Minibinder variants against spore-associated protein A

The surface that the binder covered on spore-associated protein A, from Streptosporangiaceae, was a patch of strands and adjoining loops. It presented tyrosine, leucine and isoleucine side chains alongside asparagines, lysines and an aspartate. All structures and outcomes described here were predicted by a model, and none was measured experimentally.

Target sequence, possibly one domain of the protein: MKLSNLAMIGTIATATVAGSLITAMPASAASYGGQCGSGYSVVNSAPVGSSATMFLTYNNGYNCVVVIRNSKGSAQPMGAYLKKSSSESWTKKDTGNYTHYAGPIYLLAIDTCVDWAGKVGTAYNAEYRTNCG

Starting minibinder, 91 residues: DNLKEFGEILKRWSKEFKGKKEFSDVLDEMQPLVDYMGKNEGKGLFKKKLNELLEKVMSSSKMRKLKRKFGKKARNFEKEVRSLFREIRKQ

Modelled complex:
């Protein structure tokens, strides 16, 4: 098992804001795997609990979200969510019981910000007013 | 590559319409077309399905409203988008 150590870092990330910049992407965190398709590049990522990472990708006005577990495992509730920031509701979503990832979900959003979110089990994270181009 | 070119066109026209709601409403009508193109990137696009989705946008009440409010500017937007999709269907 080669990286696990960085779990090493899981408990450690507790205090060190500066350290979190360097280790913000622990070795065990999921990497984006291309699920959104060709032409999409990651523009933001954020953790969903300790076991998953959510990715916002972008391609010339098109936004795409995937939520990826650090390791494949037993199916559990997962969700990927995306909307224009001006919307009161999540207009694009993919929810279900998944073993590895939720999404991809896509939103055309030009000259406006998007909100995006991920859920894995009881863990939830959302980012608001991002990618405003 | 087709999705990239379409996105560039839409971004340019968004500036021409100054982000007006009538144009953003037309962009919202395009979500099914964009979803189809994105999900089928690299797998081939059925000409019939692609045309069906485009025509849903161009015949929508939102597109009619855009044309009523902006006249020639809206017709030029439609013309440019239709021209792109004709080229895509020839591929």
């Amino acid at each position: 098992m080669k990286l696990s150590n960085l779990a090493m870092i899981g408990t450690i990330a507790t205090a060190t804001v500066a350290g979190s910049l360097i280790t913000a992407m622990p070795a065990s965190a999921a990497s984006y795997g291309g699920q959104c398709g060709s032409g999409y590049s990651v523009v933001n990522s954020a953790p969903v609990g300790s076991s998953a990472t959510m990715f916002l990708t972008y391609n010339n006005g098109y936004n795409c979200v995937v939520v990826i577990r650090n390791s494949k495992g037993s199916a559990q509730p997962m969700g990927a969510y995306l909307k224009k920031s001006s919307s009161e509701s999540w207009t694009k979503k993919d929810t279900g019981n998944y073993t590895h990832y939720a999404g991809p979900i896509y939103l055309l959003a030009i000259d406006t910000c998007v909100d995006w979110a991920g859920k894995v089990g009881t863990a939830y994270n959302a980012e608001y007013r991002t990618n405003c181009g | 590559d087709n999705l990239k070119e379409f996105g560039e066109i839409l971004k340019r026209w968004s500036k021409e319409f100054k982000g007006k709601k009538e144009f953003s409403d037309v962009l919202d009508e395009m979500q099914p077309l964009v979803d189809y193109m994105g999900k089928n990137e690299g797998k081939g696009l059925f000409k019939k399905k692609l045309n069906e989705l485009l025509e849903k946008v161009m015949s929508s009440s939102k597109m009619r409203k855009l044309k009523r409010k902006f006249g020639k500017k809206a017709r030029n937007f439609e013309k440019e988008v239709r021209s792109l999709f004709r080229e895509i269907r020839k591929q």

The binder met this surface with L3, L10, K11 and S14 on helix 1, and L27, D28, Q31, V34 and D35 on helix 2. Each trial made one mutation in the best binder so far, called the template, and was compared with it. Only mutations that improved on the template were carried forward.

In trial 1, the predicted outcome of Q31V was a loss of binding. On helix 2, Q31 had rested against target L108 and hydrogen-bonded to its backbone. Valine is shorter and has no polar group to make that bond, which may explain why the variant could not be placed reliably on the target.

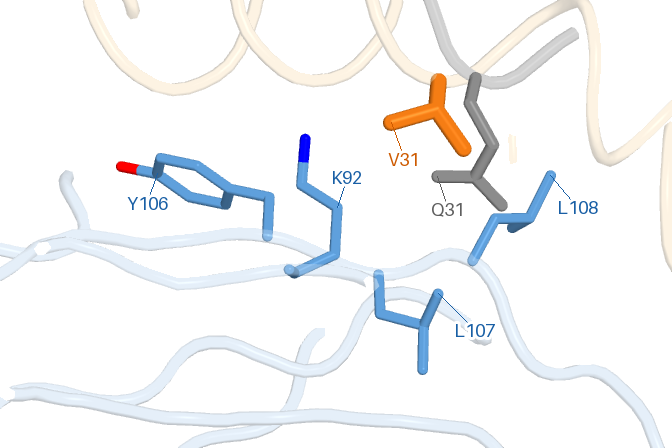
Q31V beside target K92, Y106, L107 and L108, with the old side chain in gray, the new one in orange and target residues in blue. Here and below, any dashes link polar atoms that lie close in one sampled model; some don't hold up in repeat predictions, and the text doesn't count them.

Once E8K was introduced in trial 2, the design was predicted to bind more tightly, and it became the template. Both side chains only grazed target N60 from helix 1, so the contacts did not explain why reversing the charge helped.

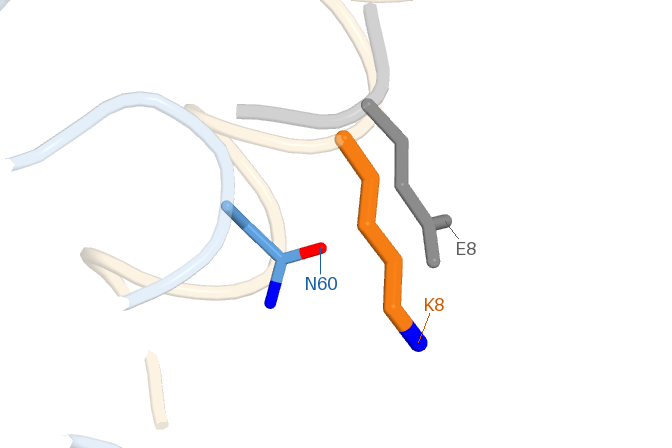
E8K beside target N60.

Trial 3, L3R, was a large computed regression from the template. Near the start of helix 1, L3 had lain against the ring of target Y62. No dependable binding arrangement emerged with arginine, whose long, charged side chain probably suited that hydrophobic contact poorly.

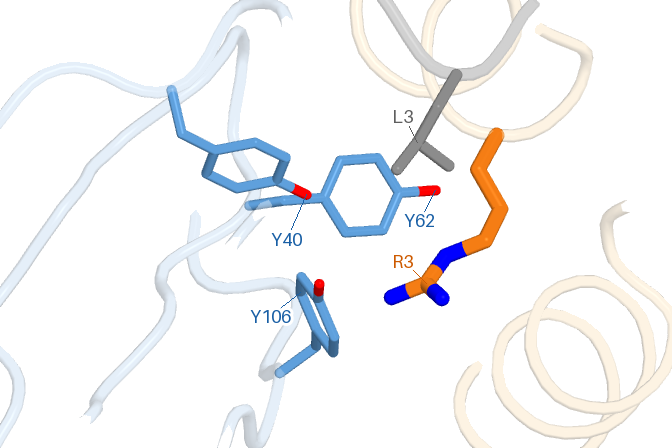
L3R with target Y40, Y62 and Y106.

In trial 4, L27F made the binder far inferior to the template in predicted binding. L27 on helix 2 had nestled against target L108 and I110, whereas the variant's placement was uncertain. Phenylalanine is also hydrophobic, so the likely problem was the size and shape of its ring.

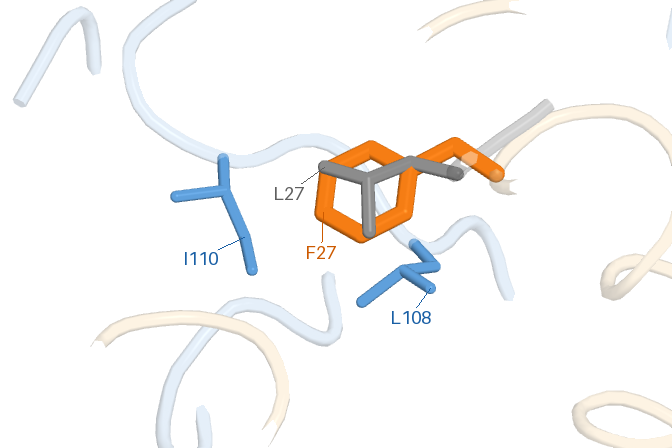
L27F with target L108 and I110.

The modelled outcome of Q31W in trial 5 was a large loss of binding. Glutamine's hydrogen bond to the backbone of target L108 gave way to a poorly defined complex. The bulky indole presumably could not fit where the slender amide had approached the strand.

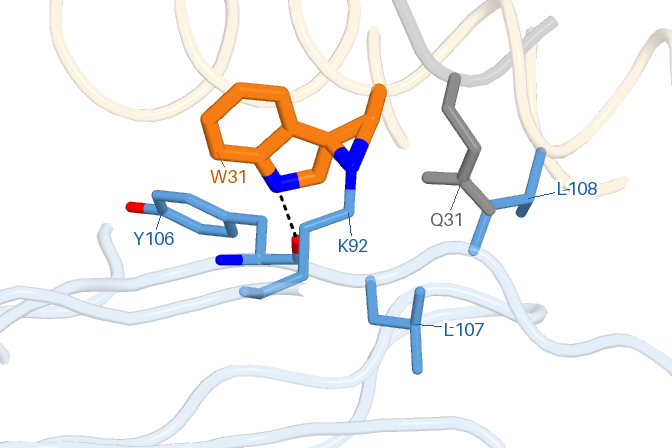
Q31W near target K92, Y106, L107 and L108.

With K11H in trial 6, the design became a weaker binder in the prediction. K11 on helix 1 had touched both N60 and I110 in the target's loops, while histidine kept only I110. Its flat ring may have been less suited to meeting both.

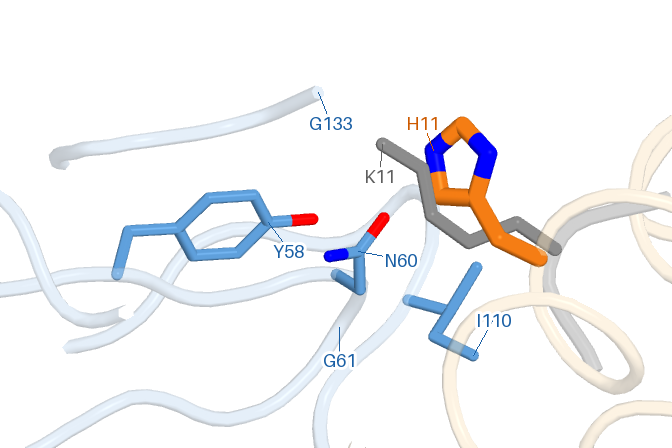
K11H among target residues including N60, G61 and I110.

Trial 7, E41D, brought no real change in computed binding and was not kept. E41, in a binder loop, had only brushed target S38, and the shorter aspartate made no consistent contact. This position appeared to contribute little.

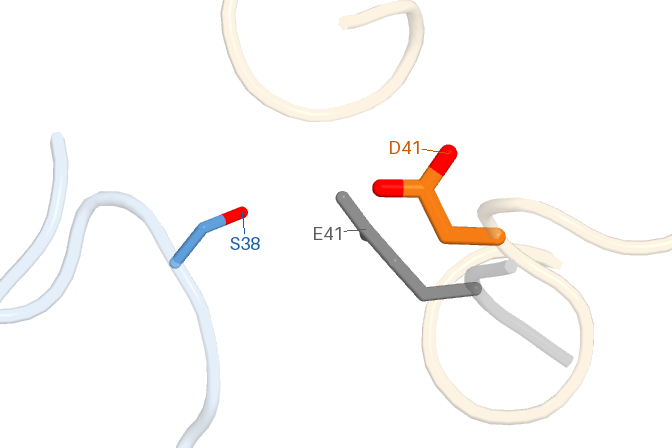
E41D beside target S38.

In trial 8, K11V made the binder superior in predicted binding, and it joined E8K in the template. Valine touched target N60 and I110 just as lysine had. A compact, uncharged side chain plausibly sat better against the isoleucine and had less flexibility to lose on binding.

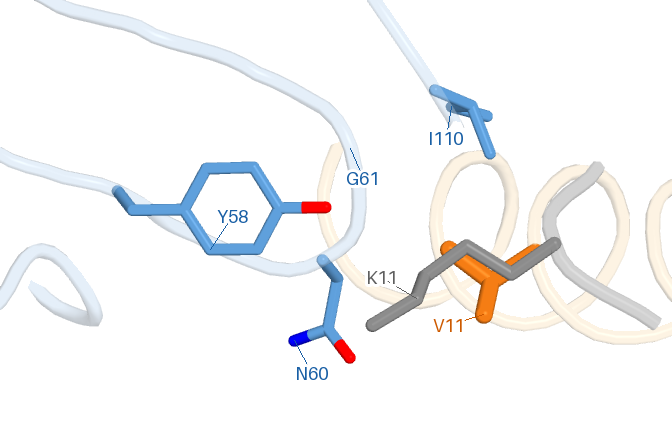
K11V with target Y58, N60, G61 and I110.

For Q31E in trial 9, the predicted outcome was a large loss of binding. In this template, Q31 leaned on target L107 and bonded to the L108 backbone, but glutamate yielded no convincing complex. It has nearly the same shape, yet is charged and cannot donate a hydrogen bond, suggesting that the neutral amide mattered.

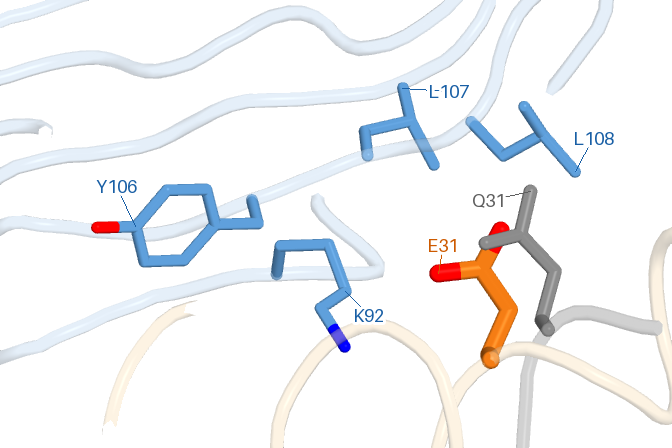
Q31E near target K92, Y106, L107 and L108.

Once K4D was introduced in trial 10, the design was modelled as a much tighter binder and became the template. K4 on helix 1 had scarcely reached target N59 and N60, whereas aspartate hydrogen-bonded to both. Its short carboxylate seemed well placed to accept bonds from these asparagines. Binder S14 also gained contact with target I110.

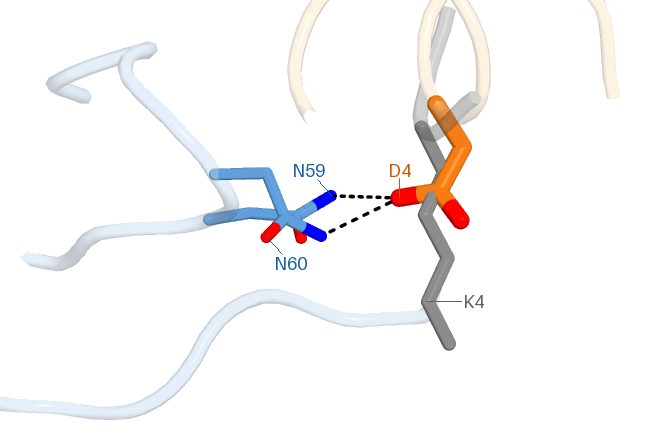
K4D with target N59 and N60.

Trial 11, L3M, left predicted binding essentially unchanged, so leucine stayed. Methionine preserved both the packing and the backbone hydrogen bond to target Y62, although binder V34 lost contact with target L108. Set beside L3R, this suggested that position 3 needed a hydrophobic side chain but allowed some variation in shape.

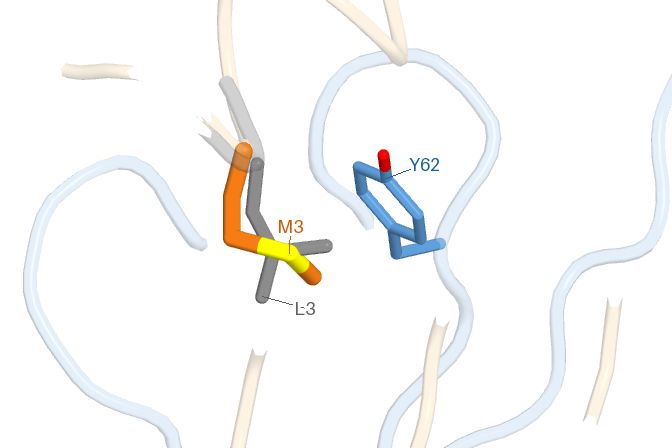
L3M beside target Y62.

In trial 12, Q31W on the updated template made the binder far inferior in computed binding. Q31 had been touching target K92 and L107 while bonding to the L108 backbone, and tryptophan again left the placement unresolved. The gains on helix 1 apparently could not compensate.

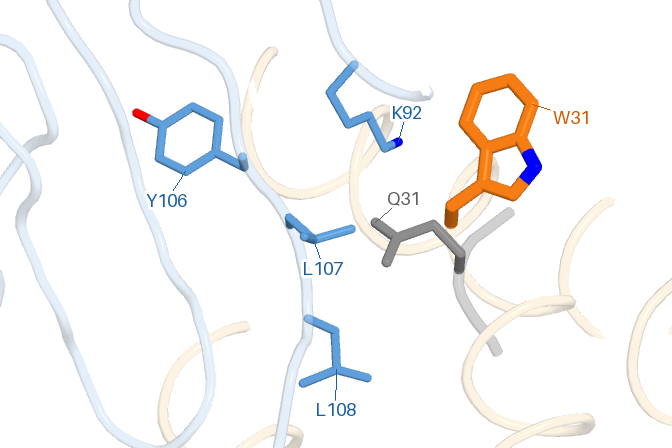
Q31W with target K92, Y106, L107 and L108.

The predicted outcome of D35E in trial 13 was a large loss of binding. Both acids formed a salt bridge from helix 2 to target K92, but binder Q31 traded its packing against target L107 for L108. The extra methylene may have disturbed the local geometry, though the contacts hardly explained so large a loss.

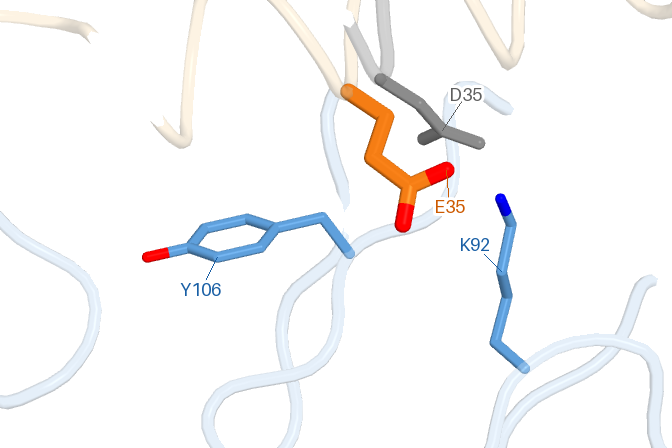
D35E with target K92 and Y106.

With D35T in trial 14, the design was expected to be a much weaker binder. The salt bridge to target K92 became a hydrogen bond, and binder Q31 packed against target L108 instead of K92 and L107. Together with D35E, this implied that both the charge and the length of aspartate mattered.

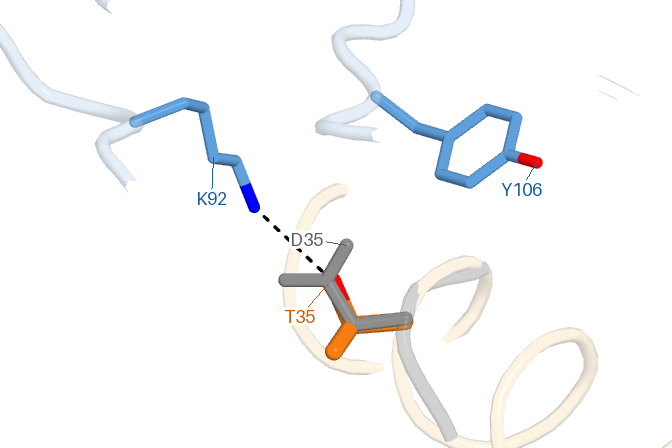
D35T with target K92 and Y106.

Trial 15, the reversal V11K, was a large regression in modelled binding. Lysine kept the contacts with target N60 and I110 and added G61, while binder S14 lost its packing against I110. Touching more residues did not help, which again pointed to a compact hydrophobic side chain as the better fit.

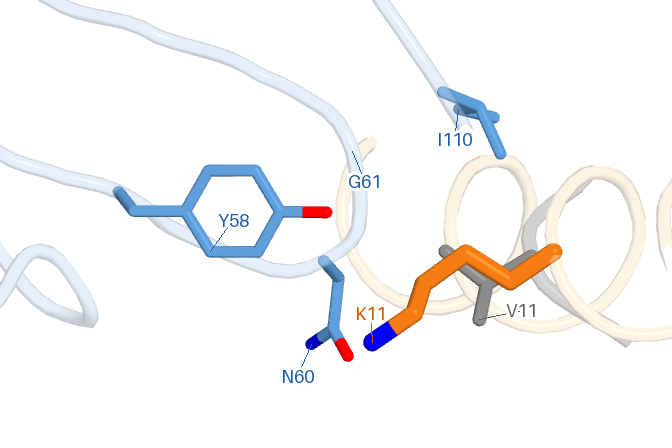
V11K with target Y58, N60, G61 and I110.

In trial 16, G7M left the binder far inferior to the template in predicted affinity. The backbone of G7 had hydrogen-bonded to target Y62, and with methionine no trustworthy arrangement was found. Having no side chain probably let glycine bring helix 1 close to the tyrosine.

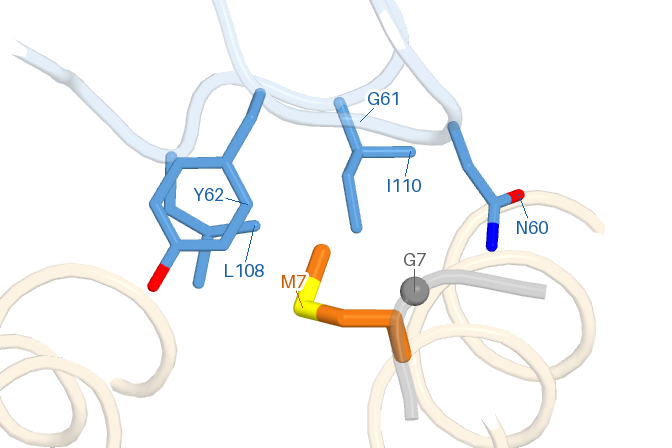
G7M among target N60, G61, Y62, L108 and I110.

The computed outcome of G7L in trial 17's neighbouring position is taken up below; trial 17 itself, K8H, gave a predicted loss of binding. K8 on helix 1 had by then settled against target N60, which histidine only skimmed, and binder S14 lost its packing against target I110. Lysine's longer reach may have maintained the contact with the loop.

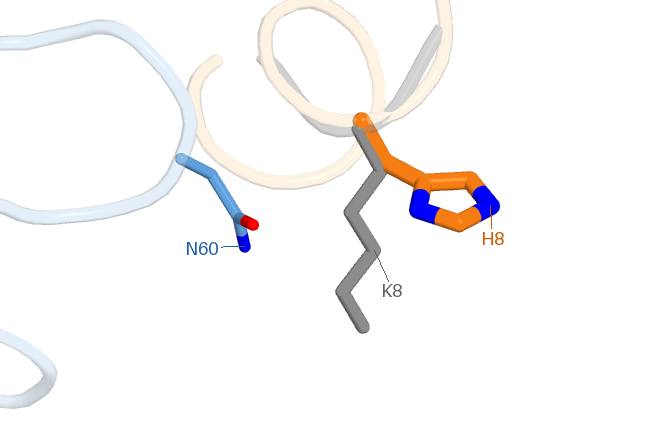
K8H beside target N60.

Once G7L was introduced in trial 18, the design was predicted to bind much more weakly. Leucine pressed against target Y62 in place of glycine's backbone hydrogen bond, and the binder shifted. Binder L3 lost its own backbone bond to Y62, while binder S14 and V34 lost their packing against target I110 and L108, respectively. As with methionine, there seemed to be no room for the side chain.

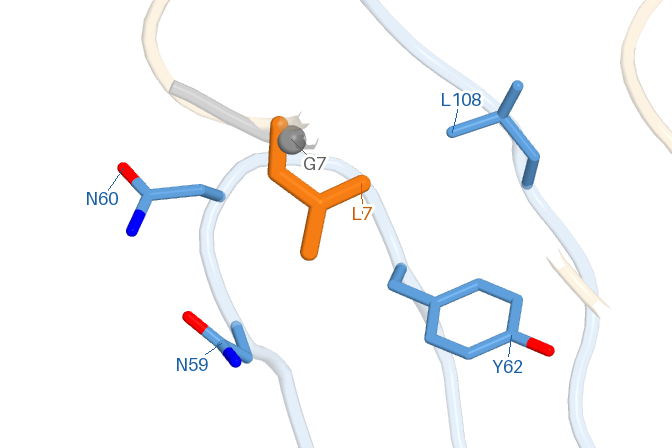
G7L with target N59, N60, Y62 and L108.

Trial 19, D28N, was a large predicted regression from the template. The salt bridge from helix 2 to target K84 became a hydrogen bond. Binder S24 also lost its bond to that lysine, and binder S14 its packing against target I110. Asparagine is about the size of aspartate, so the missing charge was the likely cause.

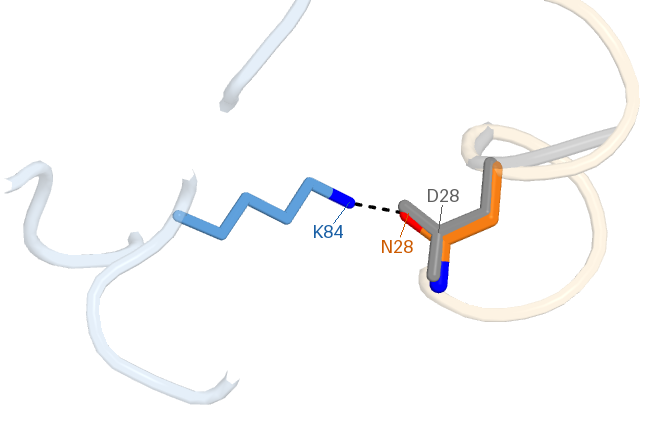
D28N beside target K84.

The best design carried K4D, E8K and K11V. It was predicted to bind far better than the start, and its interface was modelled with confidence.

Final sequence: DNLDEFGKILVRWSKEFKGKKEFSDVLDEMQPLVDYMGKNEGKGLFKKKLNELLEKVMSSSKMRKLKRKFGKKARNFEKEVRSLFREIRKQ

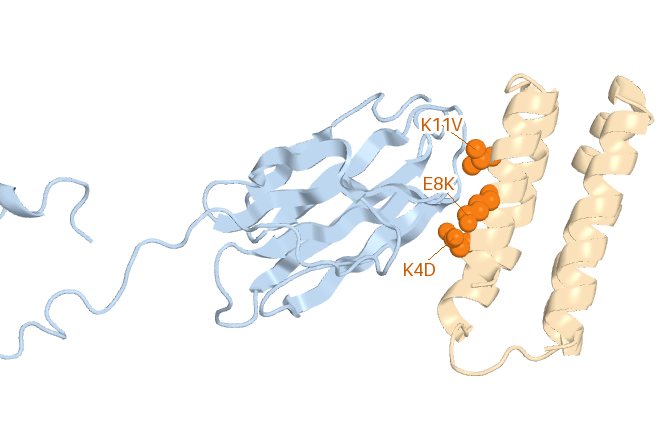
The final complex, with the target in pale blue, the binder in pale orange and the side chains of K4D, E8K and K11V as orange spheres.

Overall, the predictions favored a binder that covered target Y62, L108 and I110 with aliphatic side chains and closely matched the polar groups around them. On helix 1, that meant leucine or methionine at position 3 and glycine at 7 against target Y62, aspartate at 4 for target N59 and N60, lysine at 8 beside target N60, and valine at 11 against target I110. On helix 2, it meant leucine at 27 against target L108 and I110, glutamine at 31 for the L108 backbone, and aspartates at 28 and 35 for target K84 and K92. Binder L10, S14, S24 and V34 also made contacts but were not varied.

The predictions argued against added bulk at binder positions 7, 27 and 31, arginine at 3, lysine at 4, glutamate or histidine at 8, and lysine or histidine at 11. They also disfavored giving up the amide at 31, neutralizing the aspartate at 28 or 35, and lengthening the one at 35 by even a single carbon.